# Fitting an antibody Fv to a VapC family toxin

The surface this antibody covers is a patch of strands with a hydrophobic center, bordered by helices and loops that mix polar, charged and nonpolar side chains. It belongs to a VapC family toxin of a type II toxin-antitoxin system from a Candidatus Woesearchaeota archaeon, and the sequence shown may be one domain of that protein.

Target sequence: MVMIYIVDTHAWIEYFQAGKKAPLLKKLFDSQADKFVTMECSLAELRGYALRNNADFNSLYNIVISNSLIFPVLRDQWINAAKIKHDIRKIKPKFGLMDAILVAKQRELKCKIISGDYDFKNLKDILYLGD

Starting Fv: VH: EVQLVESGGGLVQPGGSLRLSCAASGYTLSSNRMHWVRQAPGKGLEWVGYNIPGKGKTNYNEKFKGRFTISSDKSKNTAYLQMNSLRAEDTAVYYCSRRSDDVDLAYWGQGTLVTVSS VL: DIQMTQSPSSLSASVGDRVTITCRASQAVTVFLAWYQQKPGKAPKLLIYSSKYLATGVPSRFSGSGSGTDFTLTISSLQPEDFATYYCQESFGQTYTFGQGTKVEIK

Structure prediction before any mutation:
């Protein structure tokens, strides 16, 4: 059965830095059994990471597109994400708009989000990389 | 801009072999999957398979597994389709196609004709 | 293996008509479905990817919809240059399958 995963910025950074969970991510990507999605808003966050860390964004971008497909964020998805953010902030007060976009797409695709970000911990259908 | 040029097509006898090349130019950030797709005269499109350059990983349409081998040379930005034990039914235009950031089979060459006949 | 069935196999329509082509998958492919246009003697050209996203440079009269097993390509106002064969193609699994094609002829 083919699984679909949305990979968030935190998970990509974990992979780039060869962190504790990077071997798990490598195994998932290398299997070629599943589909991986990166929302285009995560690319902006990855560029921010690259600027802060004086890293080569083109190299990071190449890793992302080698292992996932980029999905655009449409106007209605931006607007819907504001409602999702509002609702989730009742239990995760720092939940961001970019994270809410991933949740909007997750609900559309009925898939999981891969993240080590604490704001995703204990949310529905998360492959959590923390702990 | 991405350009793909296929070469190596021609006339070959049944049982023969042929190697097609697909030279890619124009830089893209996507450096993965190089696909082959064929189209018999008057027929529809049929996916042959892909290779991930530099990785040695391939996936094939099961119909061609064992007779066709897809490979690549990353240093030359070129993909190859080795076809063995050719049959008349393999007569087709063979296209190479490259994945974009958003979708497989985004960029296409103009194709090269393979004719298998005695 | 996933089977992709297009309907109709061919159609004739007038300039300005709304044209609808359907594609049905034998198994769910979620949204991993693309549409291609092919003119005689030319390579296929990508029109729509991931069910509904318009490829760069494709006129806005083309649109796509669907999820799961049933997908639709719509041309809102047919133009003379839209004479072509249209293919759907799934990319959900390990192998990829094209529909058999739909030939669109202009009256």
């Amino acid at each position: 059965m083919v699984m679909i995963y949305i990979v968030d910025t935190h998970a990509w950074i974990e992979y780039f830095q060869a962190g504790k969970k990077a071997p798990l991510l490598k195994k998932l990507f290398d299997s070629q059994a599943d589909k991986f999605v990166t929302m285009e808003c995560s690319l902006a966050e990855l560029r921010g990471y690259a600027l802060r860390n004086n890293a080569d964004f083109n190299s990071l971008y190449n890793i992302v597109i080698s292992n996932s497909l980029i999905f655009p964020v449409l106007r209605d998805q931006w607007i819907n994400a504001a409602k999702i953010k509002h609702d989730i902030r009742k239990i995760k007060p720092k939940f961001g708009l970019m994270d809410a976009i991933l949740v909007a797409k997750q609900r559309e695709l009925k898939c999981k989000i891969i993240s080590g970000d604490y704001d995703f911990k204990n949310l529905k259908d998360i492959l959590y990389l923390g702990d | 801009e991405v350009q793909l040029v296929e070469s190596g097509g021609g006339l070959v006898q049944p049982g023969g072999s042929l190697r097609l090349s697909c030279a890619a130019s124009g830089y893209t950030l996507s450096s993965n999957r190089m696909h082959w797709v064929r189209q018999a005269p008057g027929k529809g499109l049929e996916w042959v398979g892909y290779n991930i350059p530099g990785k040695g990983k391939t996936n094939y349409n099961e119909k061609f597994k064992g007779r066709f081998t897809i490979s690549s040379d990353k240093s030359k930005n070129t993909a190859y389709l080795q076809m063995n034990s050719l049959r008349a039914e393999d007569t087709a235009v063979y296209y190479c196609s490259r994945r974009s950031d958003d979708v497989d089979l985004a960029y296409w060459g103009q194709g090269t004709l393979v004719t298998v006949s005695s | 293996d996933i089977q992709m069935t297009q309907s109709p196999s061919s159609l004739s329509a007038s300039v300005g008509d709304r044209v609808t082509i359907t594609c049905r998958a034998s198994q769910a492919v979620t949204v991993f479905l693309a549409w291609y246009q092919q003119k005689p003697g030319k390579a296929p050209k990508l029109l729509i990817y991931s069910s509904k996203y318009l490829a760069t440079g494709v006129p806005s009269r083309f649109s796509g919809s669907g999820s799961g097993t049933d997908f639709t390509l719509t041309i809102s106002s047919l133009q003379p240059e839209d004479f072509a064969t249209y293919y759907c193609q799934e990319s959900f699994g390990q192998t990829y399958t094209f529909g058999q094609g739909t030939k669109v002829e202009i009256k």

All structures and binding effects described here come from computation, not experiment. Numbering runs sequentially along each chain, without a standard antibody scheme. Binder residues carry the prefix VH or VL, and residues without a prefix belong to the target.

The target's strands present I4, K35, L69, I70 and F71. Around them lie Y61, I65, K105, E108 and L109 in helices, and V2, Q32, P72 and L74 in loops. Each trial makes one substitution in the running best, which at first is the starting Fv.

## Trial 1: VH S31A

Provided VH S31A is present, the binder's predicted hold on the target stays about the same. The serine, in CDR-H1, only grazes S66, and alanine does likewise. The hydroxyl therefore seems to contribute little, and the starting Fv remains the running best.

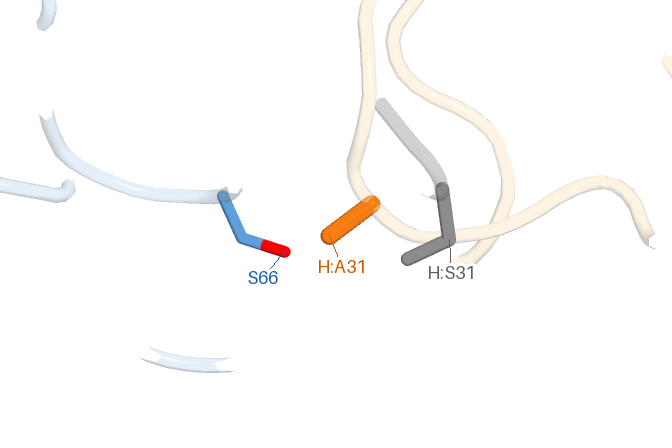
VH S31A beside target S66, with the old binder laid onto the new pose, the old side chain gray, the new one orange and target residues blue. Dashes in these pictures mark polar contacts in a single prediction; the text follows the consensus of the predictions, so the two can differ.

## Trial 2: VH V103F

Should VH V103F be adopted, the target is expected to be held far more weakly. The CDR-H3 valine makes only glancing contact with L69. With phenylalanine, the complex cannot be modelled with confidence, so its contacts offer no explanation. The large ring may crowd the interface or disturb the loop. Valine stays.

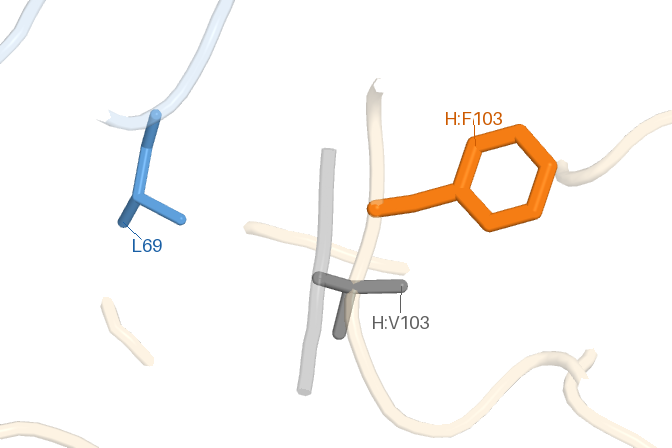
VH V103F, shown with target L69.

## Trial 3: VL S91N

It seems that VL S91N, when placed in the running best, is inconsequential for predicted binding. This CDR-L3 position hydrogen-bonds to K35 through its backbone, so asparagine can keep the bond that serine makes. Elsewhere, VL Y53 gains a hydrogen bond to Q77, without evident benefit. The substitution is not kept.

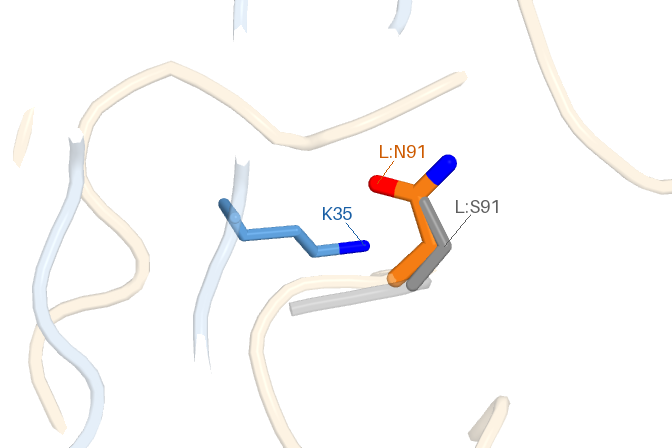
VL S91N, shown with target K35.

## Trial 4: VH S31R

With VH S31R present, the modelled hold on the target is essentially unchanged. Where serine just brushes S66, the longer arginine reaches N62 with a hydrogen bond and rests against I65. The cost of immobilizing a flexible side chain may cancel what these contacts offer. Since serine, alanine and arginine perform alike, the position appears permissive. Serine is retained.

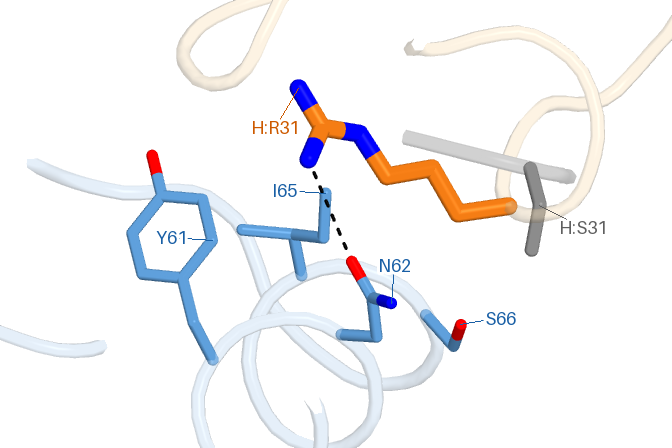
VH S31R among target Y61, N62, I65 and S66.

## Trial 5: VL S91I

Should VL S91I be adopted, the target is predicted to be held more tightly. Isoleucine preserves the backbone hydrogen bond to K35. Nearby, VL Y96 gains a hydrogen bond to the same lysine, while VH R33 loses its bond to Q32.

Serine, asparagine and isoleucine all make the backbone bond, so it cannot account for the gain. The branched, nonpolar side chain may instead settle CDR-L3 in a way that the polar ones do not, bringing VL Y96 into position. The design with VL S91I becomes the running best.

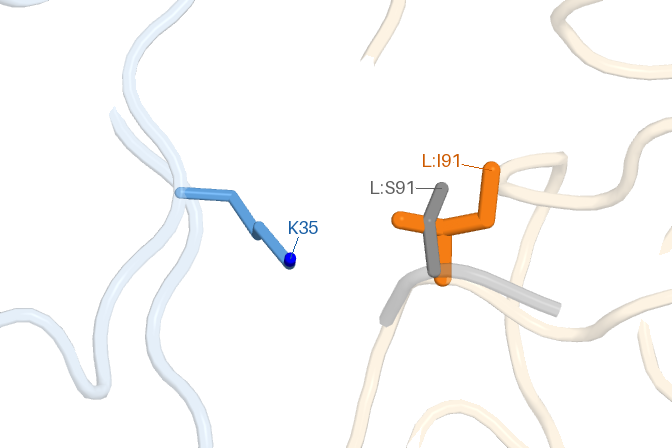
VL S91I, shown with target K35.

## Trial 6: VH D101R

VH D101R, placed in the running best, appears highly unfavorable to computed binding. The CDR-H3 aspartate hydrogen-bonds to Y61, lies against Y61 and I65, and pairs its backbone with that of I70. Arginine retains only the packing against Y61, and a contact gained between VL F32 and L69 does not compensate.

A short carboxylate can accept a hydrogen bond from a tyrosine hydroxyl, a role for which the long, positive arginine is poorly suited. The loss of the backbone bond suggests that the loop also shifts away from the target strand. Aspartate stays.

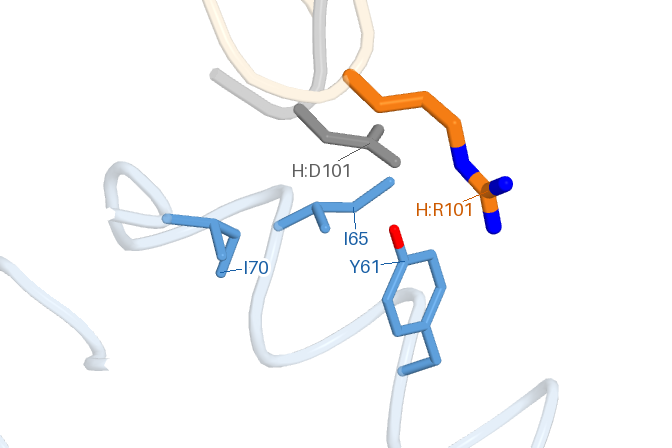
VH D101R among target Y61, I65 and I70.

## Trial 7: VH D102T

Provided VH D102T is present, the binder's hold on the target is predicted to tighten. This second CDR-H3 aspartate only skims L69 and I70, whereas threonine packs against I70. In addition, VH R99 gains a hydrogen bond to the backbone of I65 and VL F32 gains contact with L69, although VH D101 no longer packs against Y61.

Threonine removes a charge from beside hydrophobic residues and supplies a methyl group, which plausibly lets the loop sit closer. Adjacent aspartates can thus have very different value, depending on what each faces. VH D102T joins VL S91I in the running best.

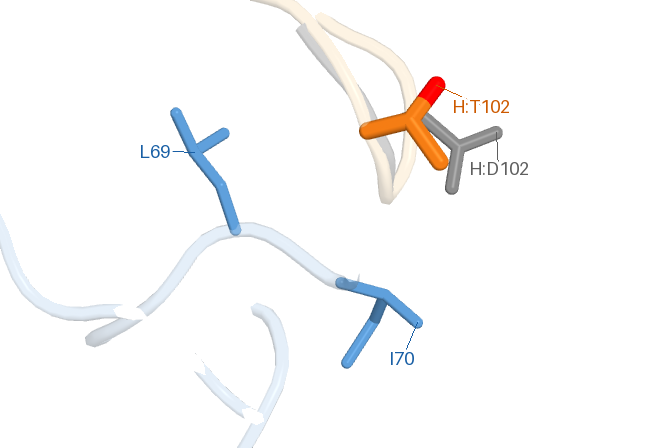
VH D102T beside target L69 and I70.

## Trial 8: VH I52L

Should VH I52L be adopted, the target is expected to be held about as tightly as before. In CDR-H2, leucine rests against Q32, which isoleucine only grazes in the running best. Meanwhile VH K55 comes close to the similarly charged K26. Repulsion may offset the closer packing, or both effects may simply be small. Isoleucine is retained.

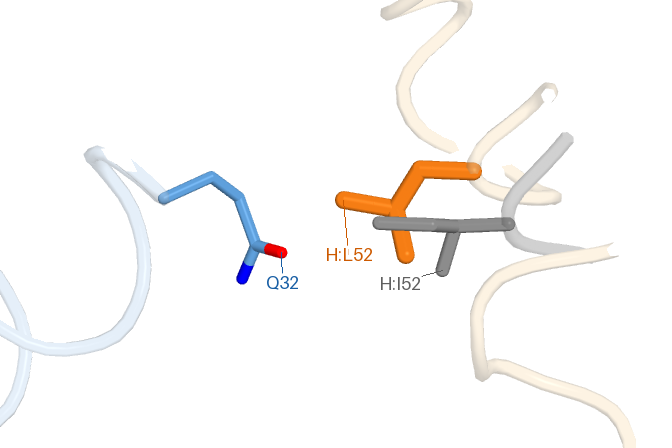
VH I52L, shown with target Q32.

## Trial 9: VH R99H

It seems that VH R99H is strongly unfavorable to predicted binding. The CDR-H3 arginine hydrogen-bonds to the backbone of I65 and S68 and lies against L69. Histidine keeps the L69 contact but loses the hydrogen bonds. VL Y53 gains contact with F71, and VH R33 is no longer near the like charge of K35, yet neither change makes up the difference.

Arginine carries its hydrogen-bond donors on a long arm, well suited to reaching backbone carbonyls. Histidine is probably too short to do the same. The substitution is dropped.

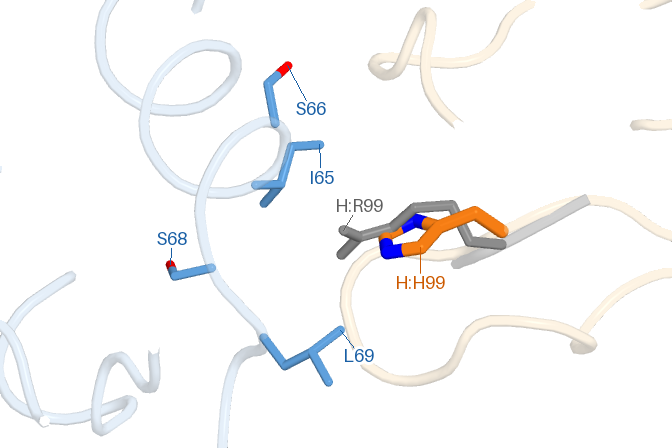
VH R99H among target I65, S66, S68 and L69.

## Trial 10: VL F92L

With VL F92L present, the computed hold on the target remains about level. Like phenylalanine, leucine in this CDR-L3 position covers V2, I4 and K35, and it adds a backbone hydrogen bond to K35. VH D104 gains a salt bridge with K35, and VL Y53 gains contact with F71 and a hydrogen bond to Q77. Against this, VL F32 loses L69 and VL Y96 loses its bond to K35.

These exchanges apparently balance, suggesting that a sizable hydrophobic side chain suffices here without being aromatic. The running best keeps phenylalanine.

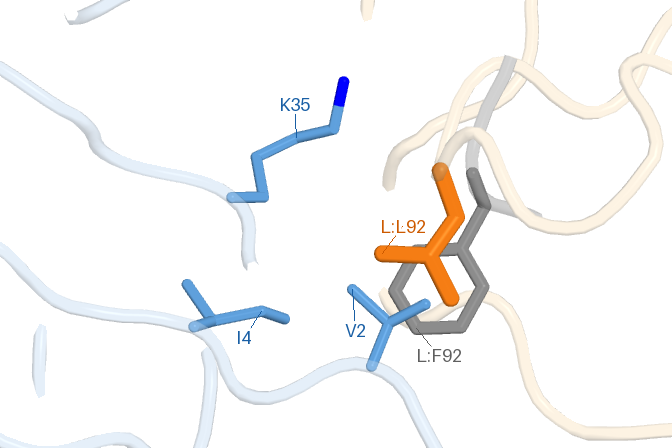
VL F92L among target V2, I4 and K35.

## Trial 11: VL T30S

Should VL T30S be adopted, the modelled complex holds together more tightly. The CDR-L1 threonine packs against I4, while serine makes only faint contact with I4 and L109. The contacts do not explain the improvement, although removing a methyl group might ease slight crowding. VL T30S is carried forward alongside VL S91I and VH D102T.

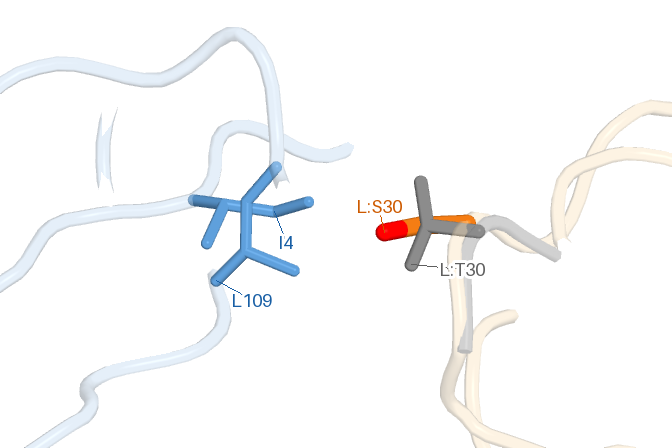
VL T30S, shown with target I4 and L109.

## Trial 12: VH L29R

VH L29R, placed in the running best, seems to matter little for predicted binding. The CDR-H1 leucine rests on I65, whereas arginine hydrogen-bonds to N58 and lies against Y61. VH Y50 gains a hydrogen bond to Q32 and VH D101 regains its packing against Y61, while VH I52 loses contact with Q32. This helical stretch appears to accept either a hydrophobic partner or a long polar one. Leucine stays.

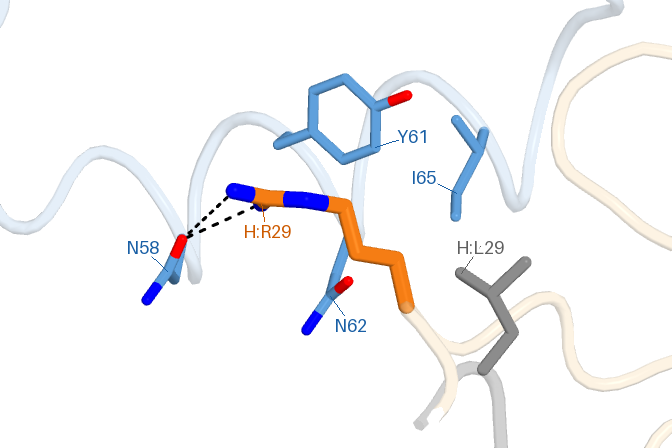
VH L29R among target N58, Y61, N62 and I65, with the old binder laid onto the new pose.

## Trial 13: VH R99G

Provided VH R99G is present, the binder's hold is expected to loosen. Arginine's hydrogen bonds to the backbone of I65 and S68 disappear, and glycine makes no consistent contact with the target. VL Y96 also loses its bond to K35.

Both glycine and histidine forfeit the arginine's hydrogen bonds, which supports the inference that those bonds matter. The contacts do not show why glycine's penalty is the milder, and the two trials start from slightly different designs. Arginine is retained.

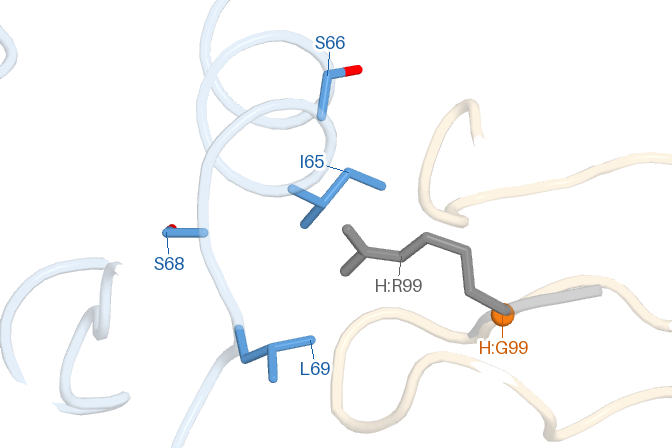
VH R99G among target I65, S66, S68 and L69.

## Trial 14: VH K57Q

Should VH K57Q be adopted, the target is predicted to be held about equally tightly. In the running best, this CDR-H2 lysine has no lasting contact with the target. Glutamine hydrogen-bonds to the backbone of D30 and rests against Q32, and VH Y50 also gains a hydrogen bond to Q32. However, VH I52 loses Q32 and VH K55 loses its salt bridge with D30. One set of rim contacts seems to replace another of similar worth, and the substitution is not kept.

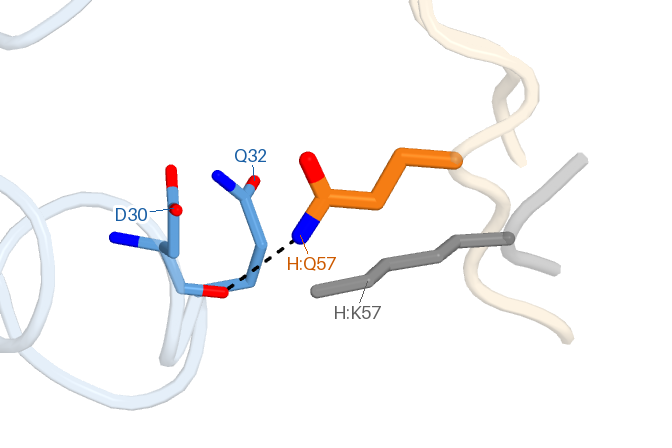
VH K57Q beside target D30 and Q32.

## Trial 15: VL S50D

It seems that VL S50D is unfavorable to modelled binding. Serine and aspartate both lie against F71 from CDR-L2, but with aspartate, VH L29 loses I65, VL F32 loses L69, and the salt bridge from VH K55 to D30 breaks. A carboxylate is costly to strip of water beside a nonpolar ring, and the scattered losses suggest that the Fv shifts to accommodate it. Serine stays.

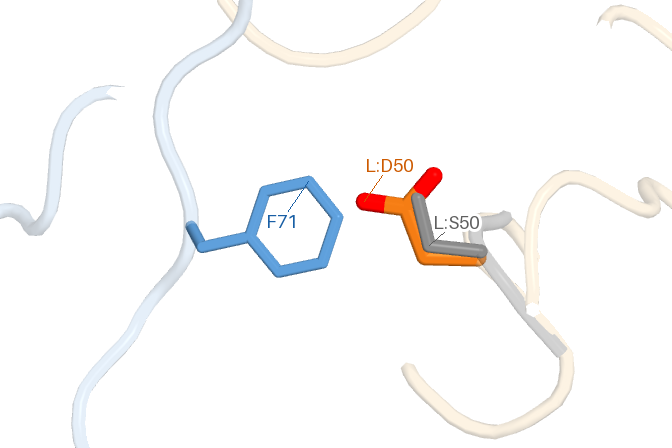
VL S50D, shown with target F71.

## Trial 16: VL F32G

With VL F32G present, the predicted hold on the target loosens greatly. The CDR-L1 phenylalanine spans I4, K35, L69 and F71, while glycine maintains none of these contacts. VL F92 picks up V37 and L69, perhaps moving toward the vacated space. VH R33 and VH I52 both lose Q32, and VL K52 is no longer close to the like charge of K105.

The ring probably anchors the Fv by burying the hydrophobic center of the site, and its neighbor evidently cannot replace it. Phenylalanine is retained.

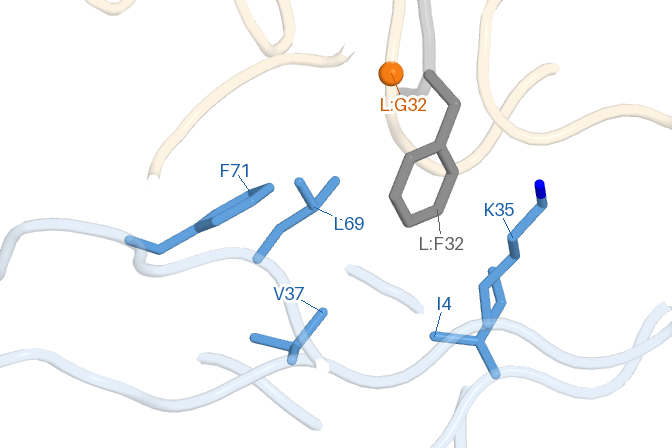
VL F32G among target I4, K35, V37, L69 and F71.

## The final design

The best design overall is VH D102T + VL T30S + VL S91I. Its interface is modelled with confidence, and its predicted binding is far better than that of the starting Fv.

Final Fv: VH: EVQLVESGGGLVQPGGSLRLSCAASGYTLSSNRMHWVRQAPGKGLEWVGYNIPGKGKTNYNEKFKGRFTISSDKSKNTAYLQMNSLRAEDTAVYYCSRRSDTVDLAYWGQGTLVTVSS VL: DIQMTQSPSSLSASVGDRVTITCRASQAVSVFLAWYQQKPGKAPKLLIYSSKYLATGVPSRFSGSGSGTDFTLTISSLQPEDFATYYCQEIFGQTYTFGQGTKVEIK

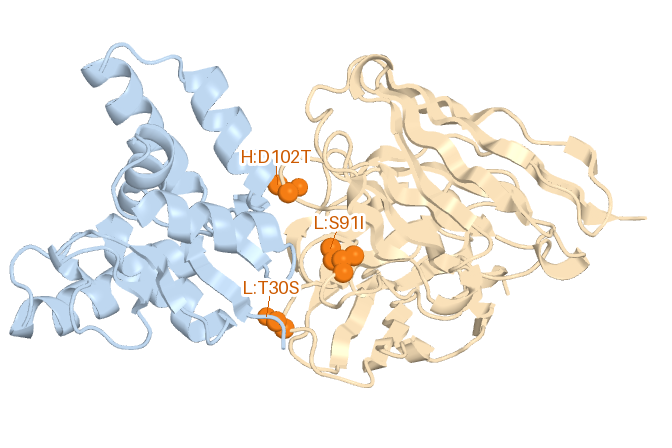
The whole final complex, with the target pale blue, the binder pale orange and the side chains that differ from the start as orange spheres.

## What this target wants from a binder

The predictions favor hydrophobic cover for the central strands. VL F32 supplies a large ring over I4, K35, L69 and F71, and either phenylalanine or leucine at VL 92 covers V2 and I4. Small, uncharged side chains suit the neighboring positions, with serine at VL 30 and VL 50. At VL 91, isoleucine is preferred to the polar residues tried, and it accompanies a hydrogen bond from VL Y96 to K35.

In CDR-H3, the predictions favor arginine at VH 99 to reach the backbone of I65 and S68, aspartate at VH 101 to engage Y61 and keep the backbone paired with I70, and threonine at VH 102 against I70. The contacts of VL V31 with F71 and L109, VL K52 with E108, and VL Y53 with P72, L74 and K105 persist, but no trial tests them.

The changes to avoid are shortening VH R99, putting arginine at VH 101, removing the VL F32 ring, placing a bulky ring at VH 103, and setting a carboxylate against F71 or the side chain of I70. At VH 29, 31, 52 and 57, the substitutions tried are tolerated, but their new contacts bring no predicted gain.